Side-chain swaps in a nanobody against an Arcadin 1 domain

The target was an Arcadin 1 domain-containing protein from the archaeal family Thermoproteaceae. Its site was a largely hydrophobic patch of helix and strand, bordered by charged residues.

Target sequence: MTEAPISLTTPVTILGLAKRPGVTRDGRAVLSLNASINGTTYEVNLVSKPGQGIEQVLSCLANAGYLTKNGKEFTLEVPTWTLGKAKNNVIWVHVEDYEKLKGTT

Starting nanobody: QVQLQESGGGLVQAGGSLRLSCAASGGTISDYNMGWFRQAPGKEREFVAASRSSDGSTYYADSVRGRFTISRDNAKNTVYLEMNSLKPEDTAVYYCAASFPFLNDAYYRGYYAFWGQGTQVTVSS

A model of the two together, with the target as the first chain:
Amino acid sequence: MTEAPISLTTPVTILGLAKRPGVTRDGRAVLSLNASINGTTYEVNLVSKPGQGIEQVLSCLANAGYLTKNGKEFTLEVPTWTLGKAKNNVIWVHVEDYEKLKGTT
Amino acid sequence: QVQLQESGGGLVQAGGSLRLSCAASGGTISDYNMGWFRQAPGKEREFVAASRSSDGSTYYADSVRGRFTISRDNAKNTVYLEMNSLKPEDTAVYYCAASFPFLNDAYYRGYYAFWGQGTQVTVSS
Repeated sequence: MTEAPISLTTPVTILGLAKRPGVTRDGRAVLSLNASINGTTYEVNLVSKPGQGIEQVLSCLANAGYLTKNGKEFTLEVPTWTLGKAKNNVIWVHVEDYEKLKGTT
Repeated sequence: QVQLQESGGGLVQAGGSLRLSCAASGGTISDYNMGWFRQAPGKEREFVAASRSSDGSTYYADSVRGRFTISRDNAKNTVYLEMNSLKPEDTAVYYCAASFPFLNDAYYRGYYAFWGQGTQVTVSS
């Protein structure tokens, strides 16, 4: 008999772009998505590694299994702790955060 | 993950026609915005044509409008680029690309996450 483990990632349903892509002060690409979690809309800001573009964020997450198609929708797995830091339903997710889920690499 | 393979490139005389094909695997083309880009030697990769997933809308660079046609065959999971009235300036490596449907700019190469290896088109005078 096993208890369900506490999930390190939380699935969110992508609804579309929230706003025009941006760039951080230190040159990281920012992709801003509207996403749904249990009927609540969040703005999810995906932040690239330095020197990477949006396409690399998306392809890396898709290849790692964190961005998948489920039925007619696309699901993004976000690190669960980023939801605890949300302000006004806005969260910030750095691509490096996924490395913390898998340990140092 | 979507894998794309172009074919149909080659050498063609100016004024001629050529049809490029882009076969997809690991995903269904109807779920993605599909695009064609090209890169001539010493130039940046540039937008050629796109087909939007949601409504089938098509988009063309001004330099190819009226001469090139993008189309899909969902049953074959394949995207086509029919190129007519070819000019020497159309000489380039042509790339097929796919973008997630929640991204809404068909012209922006930075939204295309999946790319083929390219097929060479050479138009002689």

Numbering runs sequentially along each chain. The nanobody's CDR3 loop initially covered target Ile14, Leu33, Leu58, Leu67 and Phe74, while CDR1 reached target Lys69. All complexes were modeled, so every structure and outcome here is a prediction, not a measurement. Each mutant was built on the best design so far, called the baseline, and compared with it.

1. The first mutant combined Y32F in CDR1 with S99T in CDR3. Binder Tyr32 had rested against target Phe74, while Ser99 had no lasting contact. With these swaps, the binder was predicted to hold the target more firmly, and it became the baseline. Phe32 made no persistent contact and Thr99 only grazed target Leu58, so the contacts did not explain the gain.

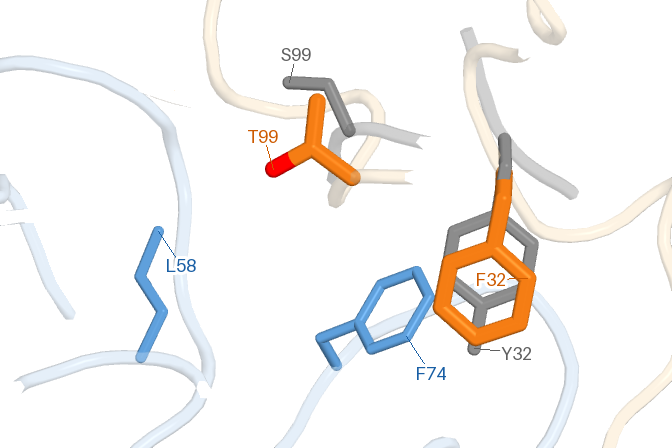
Y32F and S99T near target Leu58 and Phe74, with old side chains gray, new ones orange and target residues blue. The close-ups each come from a single predicted structure, whose polar contacts are dashed; only those that persist from model to model count as bonds in the text.

2. G110Y and Y111N altered neighboring CDR3 residues. Binder Gly110 had formed a backbone hydrogen bond with target Glu55, and Tyr111 had lain against target Pro21 and Ile54. The change hurt predicted binding badly. Tyr110 merely brushed Ile54 and Glu55, without the hydrogen bond, and Asn111 lost touch. Crowding at 110 or the loss of nonpolar surface at 111 could have been responsible.

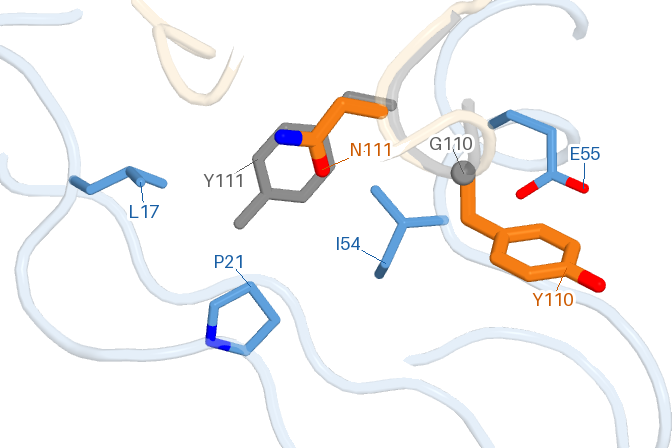
G110Y and Y111N beside target Leu17, Pro21, Ile54 and Glu55.

3. Next came F100W and D105L, both in CDR3. Binder Phe100 had nestled among target Leu58, Ala62, Leu67 and Phe74, whereas Asp105 had no regular partner. The baseline remained by far the better predicted binder. The mutant could not be placed reliably on the target, leaving no contacts to explain why.

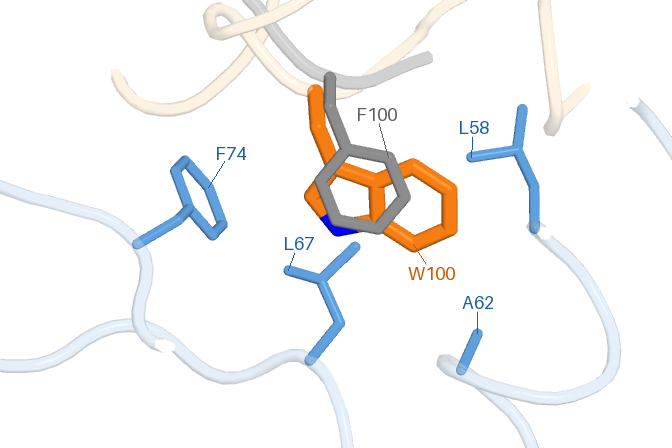
F100W with target Leu58, Ala62, Leu67 and Phe74.

4. F32Y restored the original tyrosine, alongside D105L and Y107R in CDR3. None of the replaced residues had consistently touched the target. On this prediction, the swaps made binding much weaker. The new side chains found no partners either, and binder Ala113 slipped off target Ser59. Any effect was probably indirect, perhaps through loop shape.

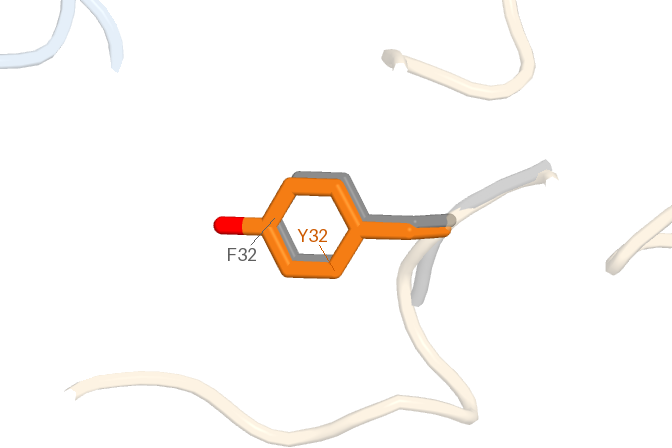
F32Y, with no target residue close enough to be drawn.

5. D31K and F102R introduced positive charges into CDR1 and CDR3. Binder Asp31 had formed a salt bridge with target Lys69, and Phe102 had sat among target Ile14, Leu33, Leu58, Leu67 and Phe74. When the pair was modeled, the complex was greatly destabilized and had no dependable arrangement. Lys31 would plausibly repel Lys69, while Arg102 would bury a charge in an oily pocket.

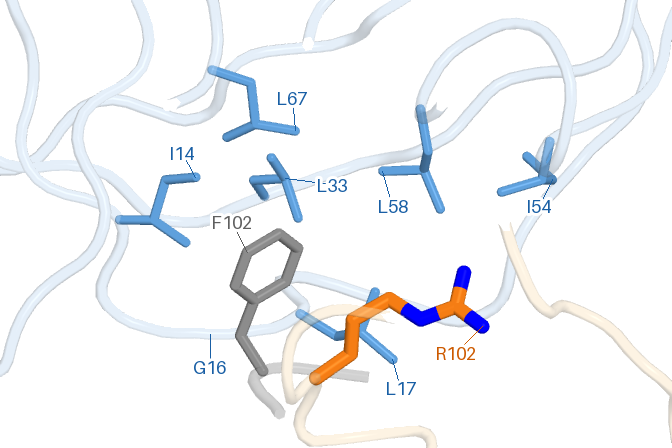
F102R overlaid on the earlier design's pose, among target residues including Ile14, Leu33, Leu58 and Leu67.

6. D31Y replaced the binder's salt-bridge partner for target Lys69, and G110R replaced the glycine hydrogen-bonded to target Glu55. The binder was predicted to hold the target far less firmly. Tyr31 still leaned on Lys69 but could not pair with its charge, and Arg110 only skimmed target Ile54, Glu55 and Leu58. Both large replacements for Gly110 had now appeared in losing mutants, hinting at limited room.

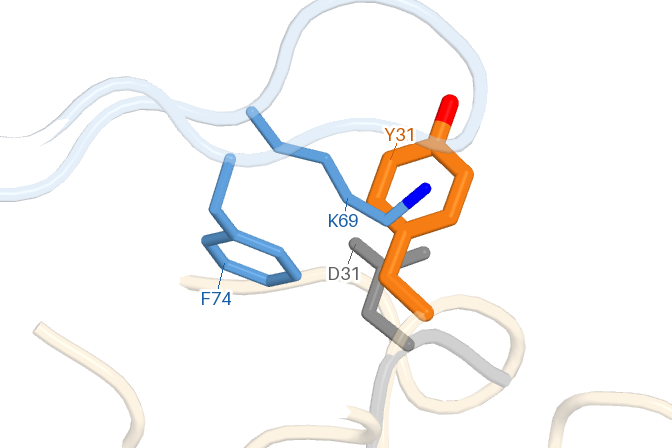
D31Y beside target Lys69 and Phe74.

7. F102L and A113S both fell in CDR3. Binder Phe102 had occupied the hydrophobic pocket, and Ala113 had touched target Leu58 and Ser59. The change was very damaging to predicted binding, and no trustworthy complex emerged. Leucine may have underfilled the pocket, or serine may have been too polar beside Leu58.

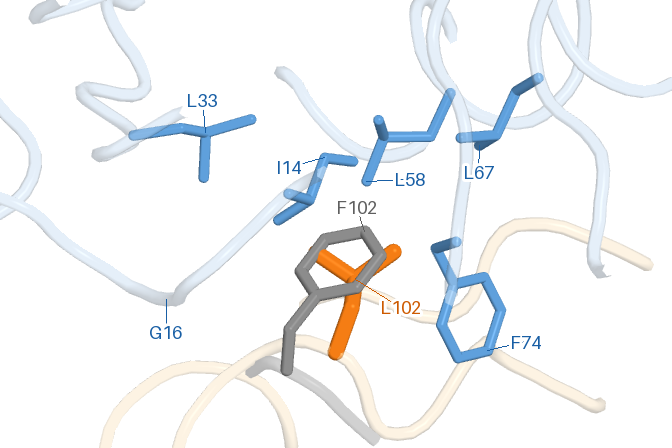
F102L among target residues including Ile14, Leu33, Leu67 and Phe74.

8. P101D and N104I changed the same loop. Binder Pro101 had pressed against target Phe74, while Asn104 had no stable contact. The baseline stayed far ahead in predicted binding. Asp101 gained a salt bridge with target Lys69 but left Phe74, and Ile104 found no partner. The new charge pair may not have repaid the loss of proline's packing and rigidity.

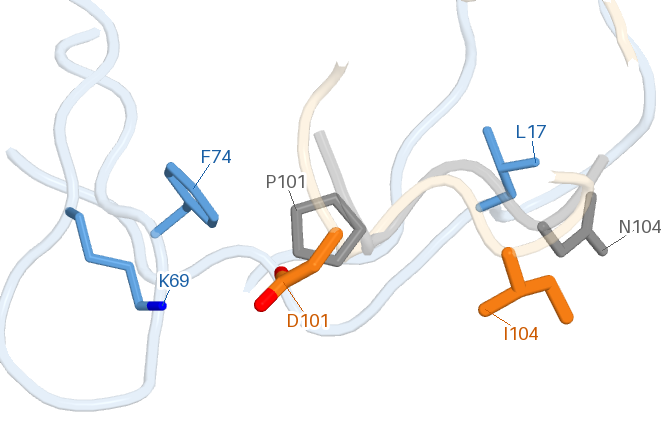
P101D and N104I near target Leu17, Lys69 and Phe74.

9. D31Y returned, this time with N104S. Binder Asp31 had paired with target Lys69, and Asn104 had stood clear of the target. The swaps were expected to make binding much weaker. Tyr31 again touched Lys69 without a salt bridge, and Ser104 just reached target Leu17. Two losses sharing D31Y pointed to the missing charge, although neither isolated it.

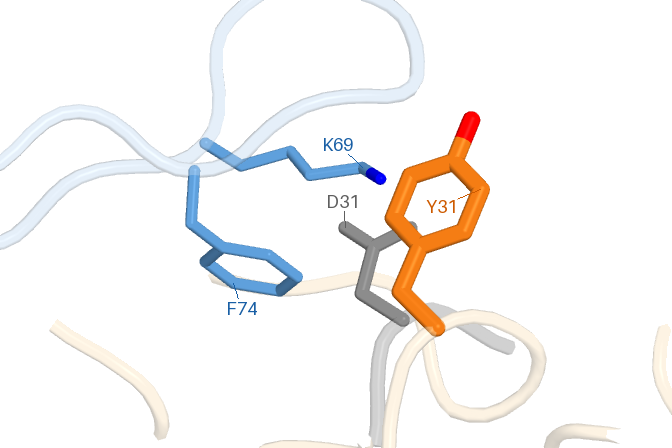
D31Y next to target Lys69 and Phe74.

10. F100W, D105L and Y107R were combined. Of the old binder residues, only Phe100 had engaged the target, at Leu58, Ala62, Leu67 and Phe74. The modeled complex was strongly destabilized. Trp100 kept those partners, Leu105 grazed target Pro21, and Arg107 made no lasting contact. Binder Ala113 lost target Leu58 and Ser59, suggesting that the loop sat less snugly.

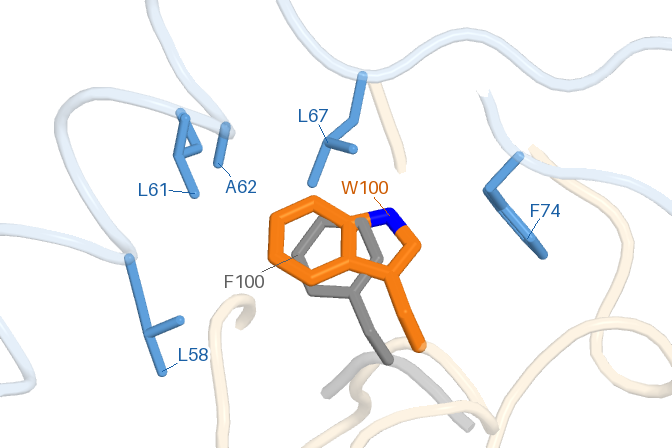
F100W amid target Leu58, Leu61, Ala62, Leu67 and Phe74.

11. F102W enlarged the binder's pocket-filling phenylalanine, and N104E charged a position without steady contacts. The binder was predicted to hold the target about as firmly, and the baseline was kept. Trp102 retained target Ile14, Leu33 and Leu58 and gained Gly16, but gave up Leu67 and Phe74. Glu104 stayed unengaged. The pocket seemed to accept another aromatic ring, with gains offsetting losses.

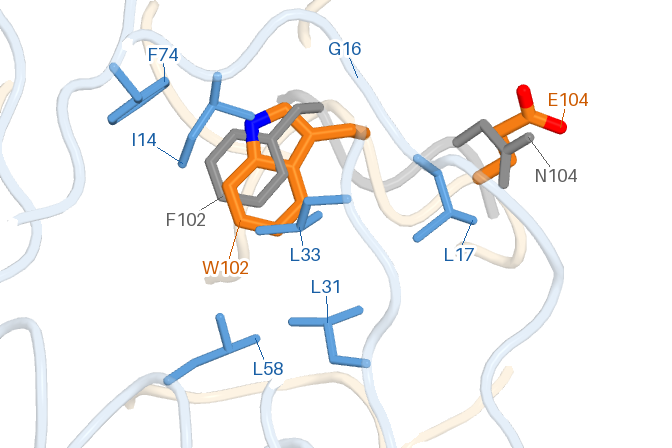
F102W and N104E near target residues including Ile14, Gly16, Leu33 and Leu58.

12. F100W was now paired with Y111L. Binder Phe100 had lain between target Leu58, Ala62, Leu67 and Phe74, and Tyr111 against target Pro21 and Ile54. The change helped predicted binding, and both swaps entered the baseline. Trp100 additionally reached target Leu61, while Leu111 kept only Pro21.

The loop's other contacts shifted too. Binder Phe102 gained a backbone hydrogen bond with target Leu17, Leu103 moved from target Leu17 to Leu31, and Asp105 formed a salt bridge with target Arg20. The Gly110 hydrogen bond disappeared, so it was apparently dispensable. Since F100W had featured in two losing mutants, the smaller Leu111 may have let the loop settle around it.

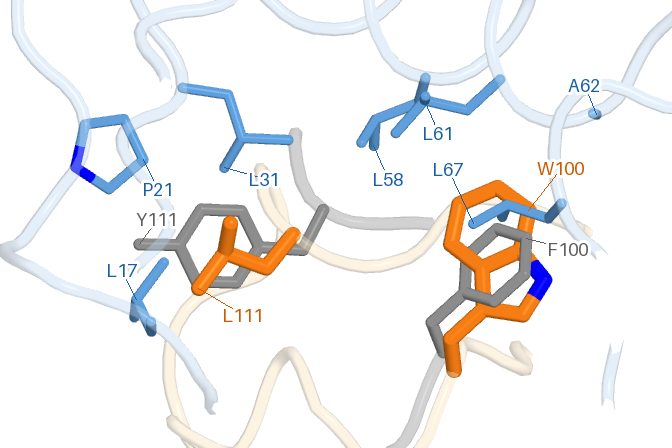
F100W and Y111L with target residues including Pro21, Leu58, Leu61 and Leu67.

13. D105L, A106L and Y107R rewrote a stretch of CDR3. Binder Asp105 had paired with target Arg20, while Ala106 and Tyr107 had no firm contacts. The baseline was outperformed in predicted binding, and this mutant replaced it. Leu105 lay against target Leu17 and Arg20, Leu106 and Arg107 stayed unengaged, and framework Gln1 regained contact with target Ala62, including a hydrogen bond to its backbone. Every earlier mutant with D105L had lost, so the reseated loop may have given leucine a surface it previously could not reach.

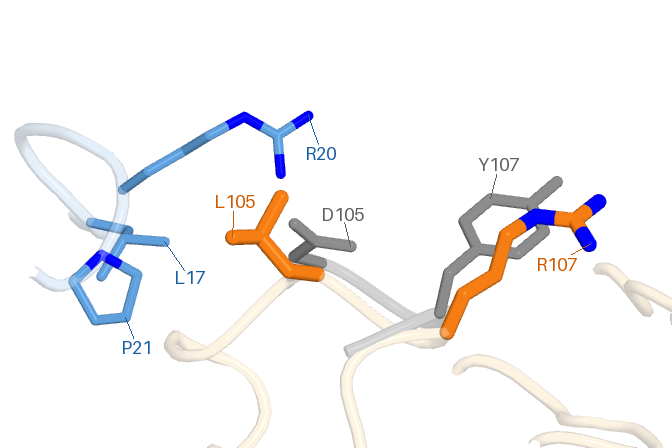
D105L and Y107R near target Leu17, Arg20 and Pro21.

14. L103W and A113F enlarged two CDR3 side chains. Binder Leu103 had touched target Leu31, and Ala113 target Leu58. On this prediction, binding became far weaker. Trp103 spread across target Leu17, Leu31, Leu33 and Leu58, and Phe113 stayed on Leu58. However, binder Phe102 lost its hydrogen bond with Leu17, and Gln1 left target Ala62. The extra bulk probably wedged the partners out of alignment.

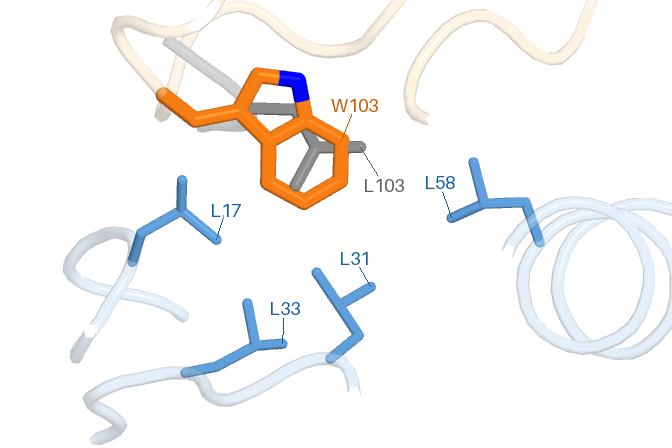
L103W against target Leu17, Leu31, Leu33 and Leu58.

15. D31I came with Y108F in CDR3. Binder Asp31 had paired with target Lys69, and Tyr108 had rested on target Pro21. The modeled complex was destabilized. Both new residues kept those neighbors, but the salt bridge was gone and binder Trp100 lost target Leu61. The missing charge was again a likely cause, though tyrosine's hydroxyl may also have mattered.

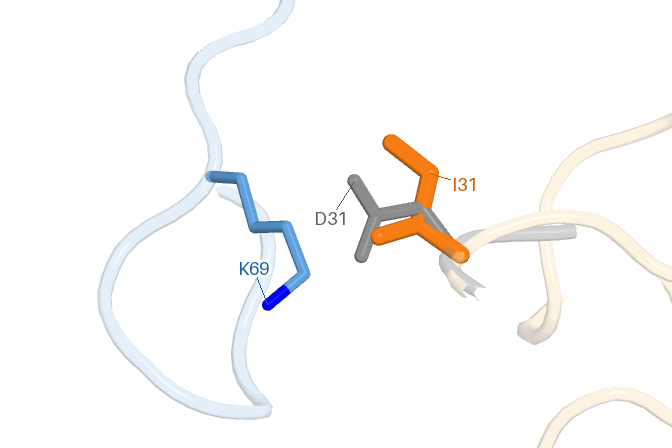
D31I beside target Lys69.

16. D31N and F102L were tried together. Binder Asp31 had paired with target Lys69, while Phe102 had filled its pocket and hydrogen-bonded to the backbone of target Leu17. The binder was predicted to hold the target far less firmly, with no reliable placement. Asparagine kept aspartate's shape without its charge, and leucine stayed hydrophobic without a ring; either loss could have mattered.

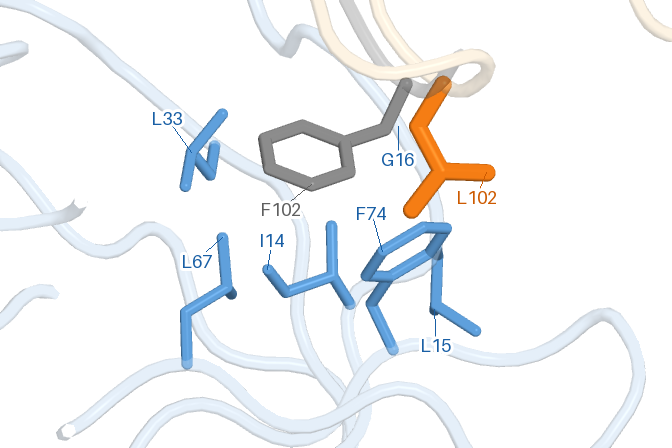
F102L overlaid on the earlier design's pose, among target residues including Ile14, Leu33, Leu67 and Phe74.

The best design was mutant 13, carrying Y32F, S99T, F100W, D105L, A106L, Y107R and Y111L. It was predicted to bind far better than the starting nanobody, with a confidently modeled interface.

Final sequence: QVQLQESGGGLVQAGGSLRLSCAASGGTISDFNMGWFRQAPGKEREFVAASRSSDGSTYYADSVRGRFTISRDNAKNTVYLEMNSLKPEDTAVYYCAATWPFLNLLRYRGLYAFWGQGTQVTVSS

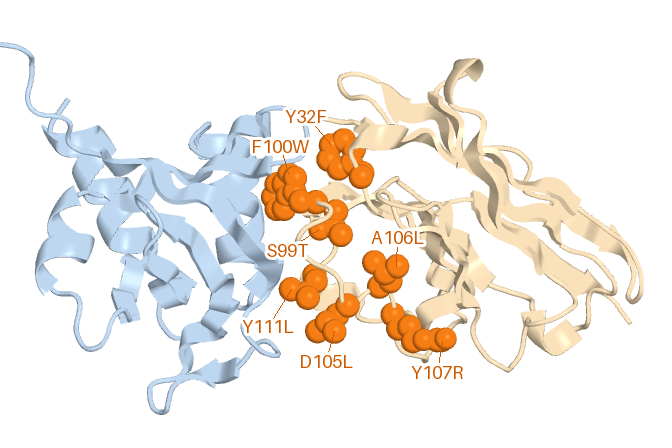
The final complex, with the target pale blue, the binder pale orange and side chains differing from the start as orange spheres.

For this target, the predictions favored an aromatic CDR3 core: binder Trp100 against target Leu58, Leu61, Ala62, Leu67 and Phe74, and Phe102, or possibly tryptophan, in the pocket by target Ile14 and Leu33. Around that core, they favored binder Pro101 on target Phe74, leucines at 103, 105 and 111 facing target Leu31, Leu17 and Pro21 respectively, and a negatively charged Asp31 opposite target Lys69.

They disfavored mutants that removed that charge, put a nonaromatic residue at 102, made 101, 111 or 113 polar, or added bulk at 103, 110 or 113. No swap was tested alone, so these preferences remain inferences, and Trp100 and Leu105 were favored only with suitable neighbors in the loop.